Designing an antibody Fv against immunity protein 7

An arginine, with its long stem and charged tip, projected from a helix at the binding site. The site also took in hydrophobic strand residues and several acidic side chains. The target was immunity protein 7 of a polymorphic toxin system from Streptosporangiales.

Target sequence: MGIWVYIRGWLEFSGQREEAERIIRQGEIQGWTFPSGGWLDAACYARAVREHEVHEVLEQVRQIAMLPAIDEDDDRVCGLFLAFHEVHGQTEWQVRDGELIVGPAPPRYDYLRR

Starting Fv: VH: QVQLQESGPGLVKPSETLSLTCTVSGFSISNRGVHWVRQAPGKGLEWLGVIYSRGENDYNTPFTSRLTISVDTSKNQFSLKLSSVTAADTAVYYCARNAGSSGFHWGQGTLVTVSS VL: EIVLTQSPDFQSVTPKEKVTITCRASQSYYLPLHWYQQKPDQSPKLLIKHESKLDSGIPSRFSGSGSGTDFTLTINSLEAEDAATYYCQQSLSLPRTFGQGTKLEIK

The predicted pose of the binder on its target:
Amino acid sequence: MGIWVYIRGWLEFSGQREEAERIIRQGEIQGWTFPSGGWLDAACYARAVREHEVHEVLEQVRQIAMLPAIDEDDDRVCGLFLAFHEVHGQTEWQVRDGELIVGPAPPRYDYLRR
Amino acid sequence: QVQLQESGPGLVKPSETLSLTCTVSGFSISNRGVHWVRQAPGKGLEWLGVIYSRGENDYNTPFTSRLTISVDTSKNQFSLKLSSVTAADTAVYYCARNAGSSGFHWGQGTLVTVSS
Amino acid sequence: EIVLTQSPDFQSVTPKEKVTITCRASQSYYLPLHWYQQKPDQSPKLLIKHESKLDSGIPSRFSGSGSGTDFTLTINSLEAEDAATYYCQQSLSLPRTFGQGTKLEIK
């Protein structure tokens, strides 16, 4: 029985969806869904992973975060994840401005543990 | 070619405010964060903070009460202000950006000396 | 805060030797790790990004490896121009942190 990390969040695209799908398909990590229909072009992630698998999710998110803007308004991929580590608590993963940024989650999100 | 150039006074008196500008040429800053890093003479690199394209910032904890980083997108300029300086704030100050990757590409740096 | 500890702090080397510099992270979490070269009175220059990928224009004698908490910069067949201070840097967590530096001097 290893340590689990519960990851939930989403990425929003402004034209980068096809390349993001390519990045996801090339990896071995499961858990991504692409909601169909509607106004928001997004990929959602909600999965418990083993502690040693977290880096694969982070790497996919980072690669997608670095995708260039391709629309006329220069919109980059943006997103937010909360990752609950059973031992170390909750982290917030921000995707903005071509970066993935990991930090401690604000306490107001503590109700989302697990 | 993409360039970052720091500018400001080379000498600042103790207790006053250090004020620097980073001028960007050769790319749009509308979708990239800019980081500030300093290096005291003969010492290592110390990350100060980041400003994002929408104007939000994150500061390194020791500087949260003294540091202000801002952006003027109409001038392609970033600014750093550090208040209440002491001799410990003497350093070369750099602005830096991600060049389409996670690594930093750096400006040339500007030395600021805090002395009476 | 993630602490990066480099080894050695200083090394005196002969041209054409192989040089290895290590960087150890204080946490076992995956880290995107980069290497910079800084020559006297110059700004840092990106050498290696994402542990092992050379930045544009960097000579192939430089290589990087590692994962987890242990990372290595290798210079195969050192040249005189490689005398500099080398820093590792993690780009996952805020604050961004750097190793304390490794200074290479030519004998």

All structures and changes in binding were predicted, not measured. Binder residues are labelled VH or VL and numbered sequentially along each chain, not by an antibody scheme.

At the start, VL Tyr29, Tyr30, Pro32 and His50 covered the helix bearing that arginine, target Arg62. VL Leu92 and Leu94 lay along target Leu100 to Val102, while CDR-H2 met target Arg96 and Asp97. Target Glu99 was held by VH His35, VH Asn98 and VL Arg96.

The first design was VH S101N, and the predicted call was far better. The serine in CDR-H3 had only grazed target Met66. Asparagine rested against target Arg62 and hydrogen-bonded to the backbone of target Leu100. Its longer reach to that backbone probably outweighed the hydrogen bonds lost at VH Asn31 and Asn98. The mutation was kept.

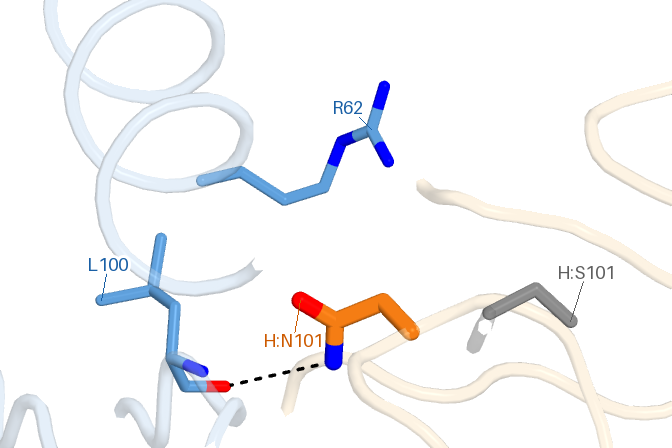
VH S101N near target Arg62 and Leu100, with the old binder laid onto the new pose, the old side chain gray, the new one orange and target residues blue. Throughout, dashed lines are the polar contacts of just the one model drawn; the text follows the consensus of the predictions, so the two can differ.

If tested, VH R32K/VH Y52H/VL R96I should come out behind the best design so far. VH Lys32 left a positive charge beside target Arg76. VH His52 hydrogen-bonded to target Arg96 but lacked the tyrosine's contact with target Ile101, and VL Ile96 gave up the salt bridge to target Glu99. Either loss could have been responsible, and the set was dropped.

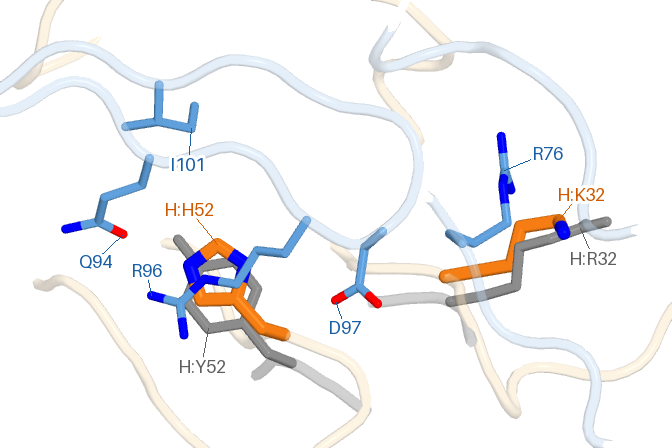
VH Y52H/R32K with target Arg76, Arg96 and Ile101.

Predicted affinity following VH S28R/VH E56D/VL S93F turned out higher. Two serines that had hardly reached the target gave way to larger residues: VH Arg28 formed a salt bridge with target Asp74, and VL Phe93 laid its hydrophobic ring against target Val102. VH Asp56 retained the glutamate's salt bridge to target Arg96. All three were carried forward, though none could be credited alone.

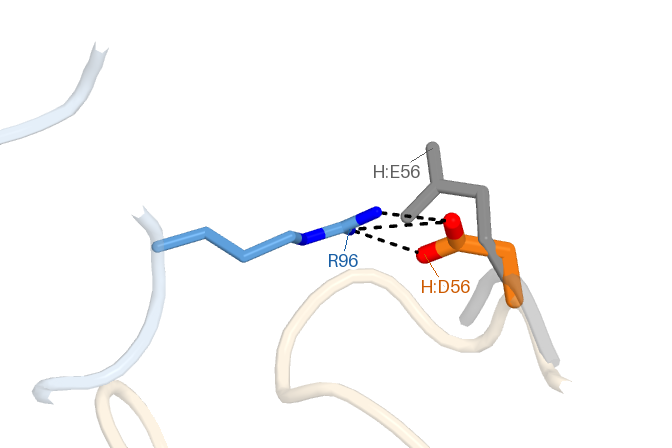
VH E56D with target Arg96.

For VH R32I/S53G/N98L, the computed call was far worse. VH Ile32 removed the like charge near target Arg76, but VH Gly53 lost both of the serine's hydrogen bonds to target Asp97. VH Leu98 pressed a nonpolar side chain against target Glu99. Poorer partners for these two acids plausibly caused the decline, and none of the mutations was kept.

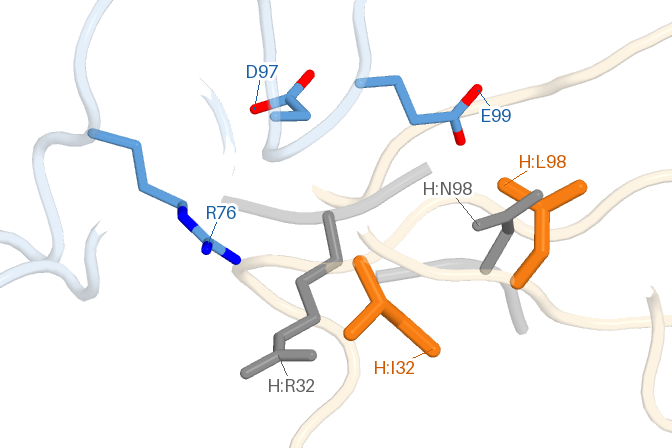
VH N98L/R32I with target Arg76, Asp97 and Glu99.

If tested, VL P32Y should come out ahead of the best design so far. The CDR-L1 proline had by now only brushed target Arg62. Tyrosine packed against it and hydrogen-bonded to the target's Glu59 side chain and the backbone of Leu58 and Glu59. VL Tyr30 lost its hydrogen bonds to this helix, while new ones joined VH Ser30 to target Asp74 and the VH Gly100 backbone to target Arg62. A ring with a polar tip seemed well suited to the helix surface, and it was kept.

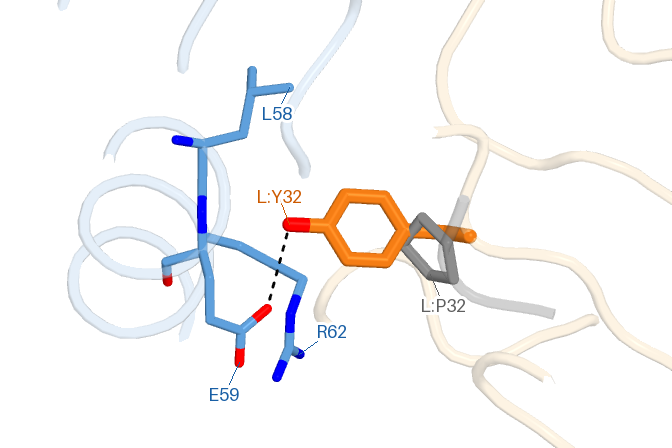
VL P32Y with target Leu58, Glu59 and Arg62.

Modelled affinity after VH N31T/VH G33S/VL S91G was about unchanged. VH Thr31 traded a hydrogen bond to the backbone of target Asp74 for one from its own backbone to target Arg76. VH Ser33 gained a bond to target Glu99 as VH His35 lost one, and VL Gly91 gave up only a faint contact with target Leu100. The exchanges apparently cancelled, and the set was left behind.

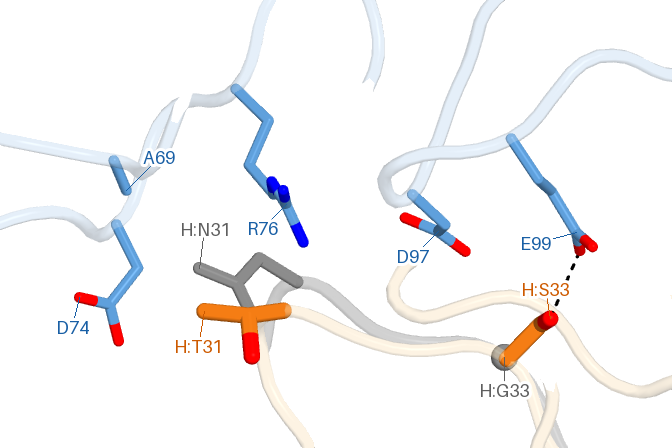
VH N31T/G33S with target Asp74, Arg76, Asp97 and Glu99.

For VH R32Y, the predicted call was no real difference. The CDR-H1 arginine had sat near the like charge of target Arg76, whereas tyrosine just skimmed that residue and target Asp97. Removing the charge brought no evident benefit, suggesting that any repulsion was mild. Arginine stayed.

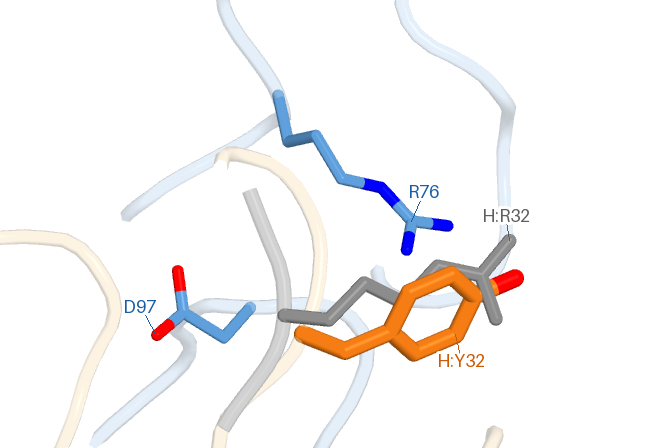
VH R32Y with target Arg76 and Asp97.

Put to the test, VH N31L/VH G33Y/VL Y32N should fall far behind the best design so far. VH Leu31 lost hold of target Asp74 and Arg76, while the bulky VH Tyr33 met target Asp97 and bonded to target Glu99. VL Asn32 replaced the tyrosine's helix contacts with a hydrogen bond to target Arg62. The pose shifted, and VH Arg28 and Ser30 also let go of target Asp74. With both chains disturbed, no single mutation could be blamed, and all were discarded.

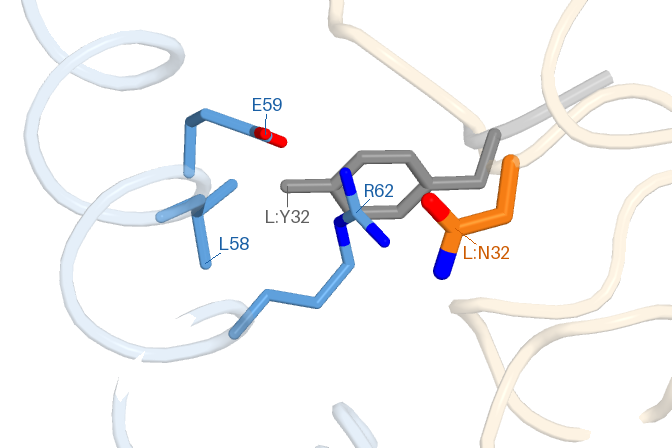
VL Y32N with target Leu58, Glu59 and Arg62.

Computed affinity following VH G100L turned out far lower. This CDR-H3 glycine had used its backbone to hydrogen-bond to target Arg62 and the backbone of target Gly98. Leucine lost both bonds and made only glancing contact with target Met66, Arg76 and Gly98. VH Asn31 and His35 lost hydrogen bonds too. The loop had probably been unseated, and glycine was retained.

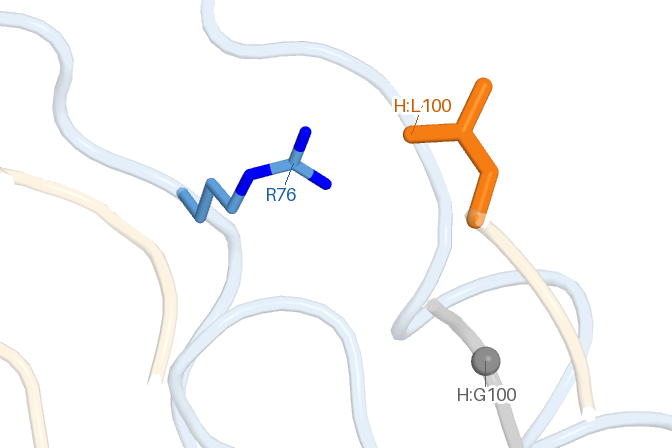
VH G100L near target Arg76, with the old binder laid onto the new pose.

VH S30T drew a predicted call of about the same. Serine and threonine both carry a hydroxyl, and each hydrogen-bonded from CDR-H1 to target Asp74. The extra methyl group seemed to add nothing, so serine remained.

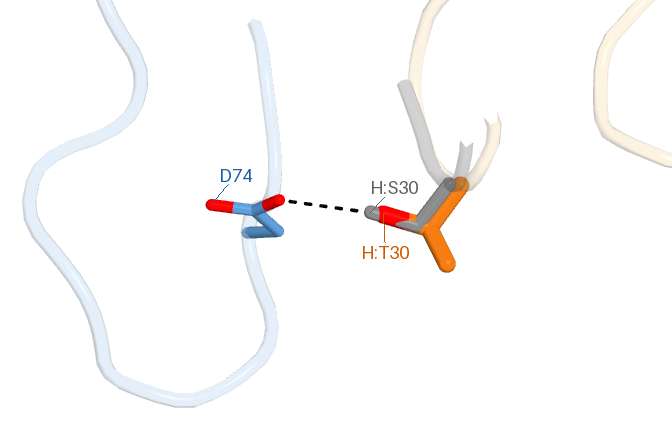
VH S30T with target Asp74.

If tested, VL S91V should trail the best design so far by a wide margin. Both serine and valine scarcely reached target Leu100, so the direct contacts did not explain the result. In CDR-H3, however, VH Gly100 lost both backbone hydrogen bonds, and VH Asn101 lost its bond to the backbone of target Leu100. The branched valine in CDR-L3 may have crowded that loop, which would fit the earlier tolerance of glycine here. The mutation was rejected.

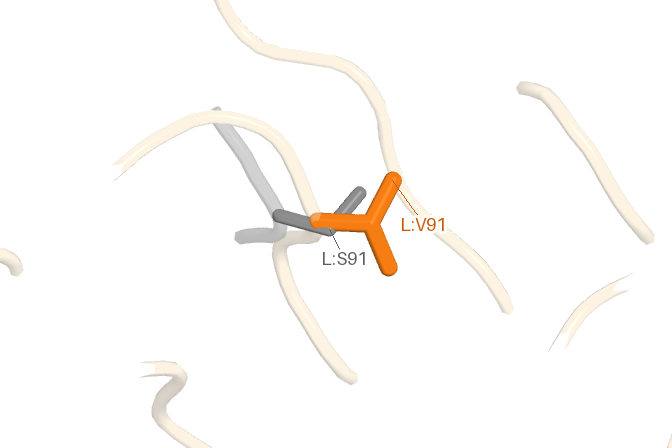
VL S91V, with no target residue close enough to be drawn.

Predicted affinity after VH R28S was essentially unchanged. This return to the starting residue exchanged packing and a salt bridge with target Asp74 for a hydrogen bond to it. A neutral polar partner apparently sufficed, hinting that the earlier gain owed more to VH E56D or VL S93F. Arginine was left in place.

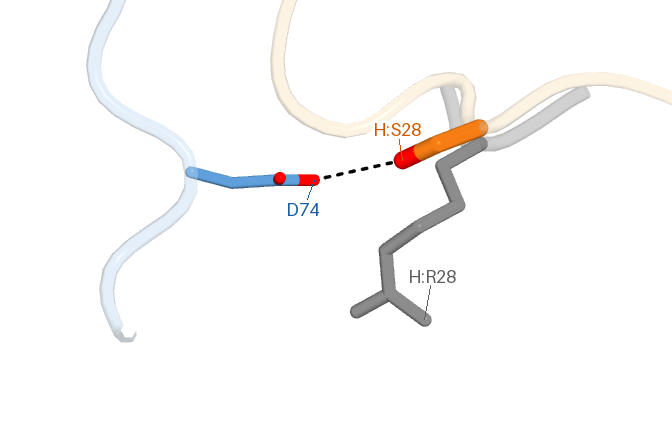
VH R28S with target Asp74.

For VH R32K alone, the computed call was no appreciable difference. Lysine, like arginine, held a positive charge near target Arg76, and it was not adopted. Its neutral effect suggested that the earlier decline involving this mutation had come from VH Y52H, VL R96I or both.

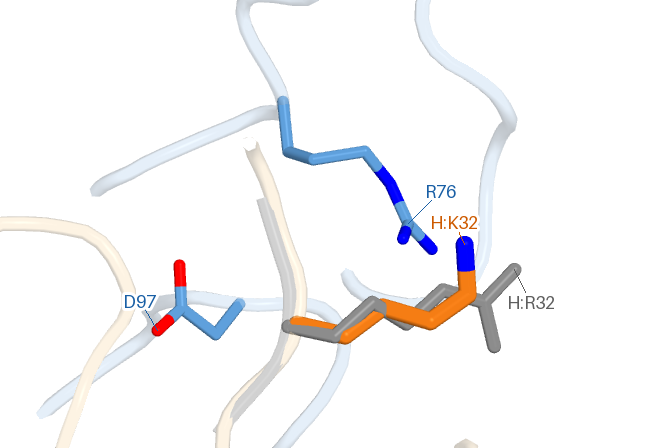
VH R32K with target Arg76 and Asp97.

In a test, VH S53E would be expected to finish behind the best design so far. The CDR-H2 serine had hydrogen-bonded to target Asp97 through both backbone and side chain. Glutamate made neither bond and hardly met the aspartate, perhaps because it was too long and shared its charge. New contacts elsewhere, including a salt bridge from VH Asp58 to target Arg96, apparently did not compensate. Serine stayed.

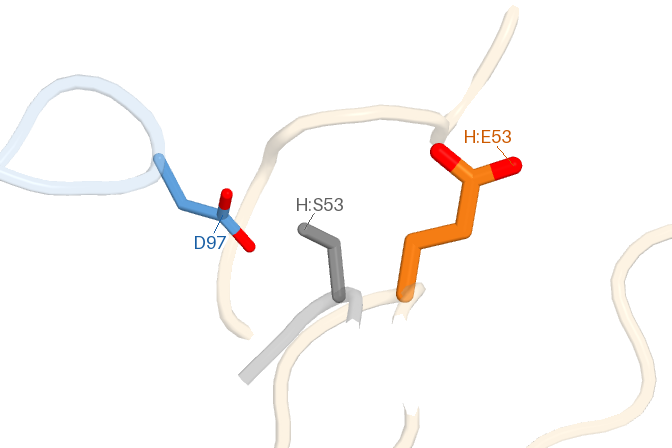
VH S53E with target Asp97.

Modelled affinity following VH N98S came out much the same. The CDR-H3 asparagine had rested against target Glu99, and serine hydrogen-bonded to it instead. The VH Asn101 backbone also gained a bond to that glutamate, but VH His35 lost its own and VH Asn31 lost one to target Asp74. The polar contacts seemed merely redistributed, and the mutation was not kept.

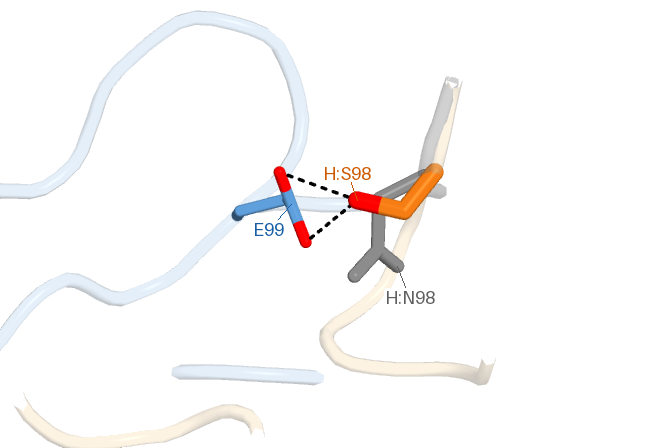
VH N98S with target Glu99.

For VH G100W, the predicted call was worse. Unlike leucine, tryptophan preserved the backbone bonds to target Arg62 and Gly98, and it lay against target Ala65, Met66, Arg76 and Gly98. Yet VH Ser30 lost its bond to target Asp74, and VH Asn31 lost its packing, despite gaining a hydrogen bond. Both replacements for glycine thus disturbed CDR-H1, and the surviving backbone bonds may explain why tryptophan cost less. Glycine was retained.

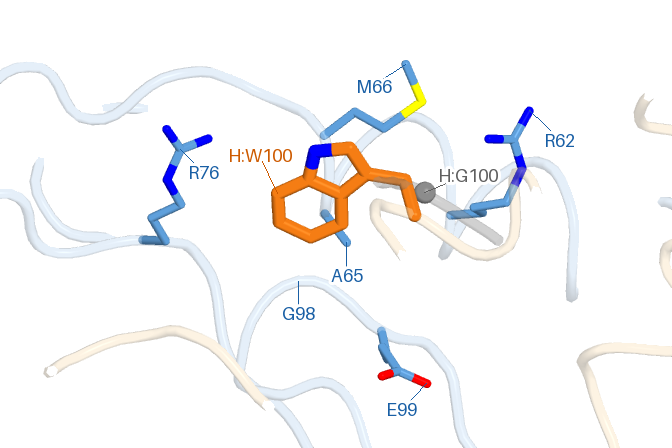
VH G100W with target Arg62, Ala65, Met66, Arg76 and Gly98.

The best design overall carried VH S28R/E56D/S101N and VL P32Y/S93F. It was predicted to bind far better than the start, and its interface was modelled with confidence.

Final Fv: VH: QVQLQESGPGLVKPSETLSLTCTVSGFRISNRGVHWVRQAPGKGLEWLGVIYSRGDNDYNTPFTSRLTISVDTSKNQFSLKLSSVTAADTAVYYCARNAGNSGFHWGQGTLVTVSS VL: EIVLTQSPDFQSVTPKEKVTITCRASQSYYLYLHWYQQKPDQSPKLLIKHESKLDSGIPSRFSGSGSGTDFTLTINSLEAEDAATYYCQQSLFLPRTFGQGTKLEIK

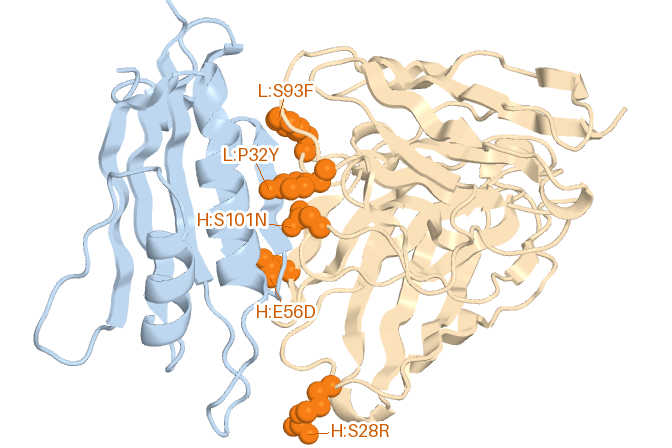
The whole final complex, with the target pale blue, the binder pale orange and the side chains that differ from the start as orange spheres.

The predictions favored a binder that surrounded target Arg62 and hydrogen-bonded to the nearby target backbone, using asparagine at VH 101, tyrosine at VL 32 and glycine at VH 100. Along target Leu100 to Val102, the favored design placed hydrophobic side chains at VL 92 to 94 and tyrosine at VH 52, though their separate contributions were not isolated. The target's charged residues were best met by a serine at VH 53 for Asp97, an acid at VH 56 for Arg96, polar CDR-H1 residues for Asp74, and probably VL Arg96 with polar neighbors for Glu99.

VH 28, 30 and 32 tolerated the single substitutions tried, and VH 98 accepted serine. The predictions argued against bulk at VH 100, valine at VL 91 and a negative charge at VH 53, each of which cost hydrogen bonds that the interface already had.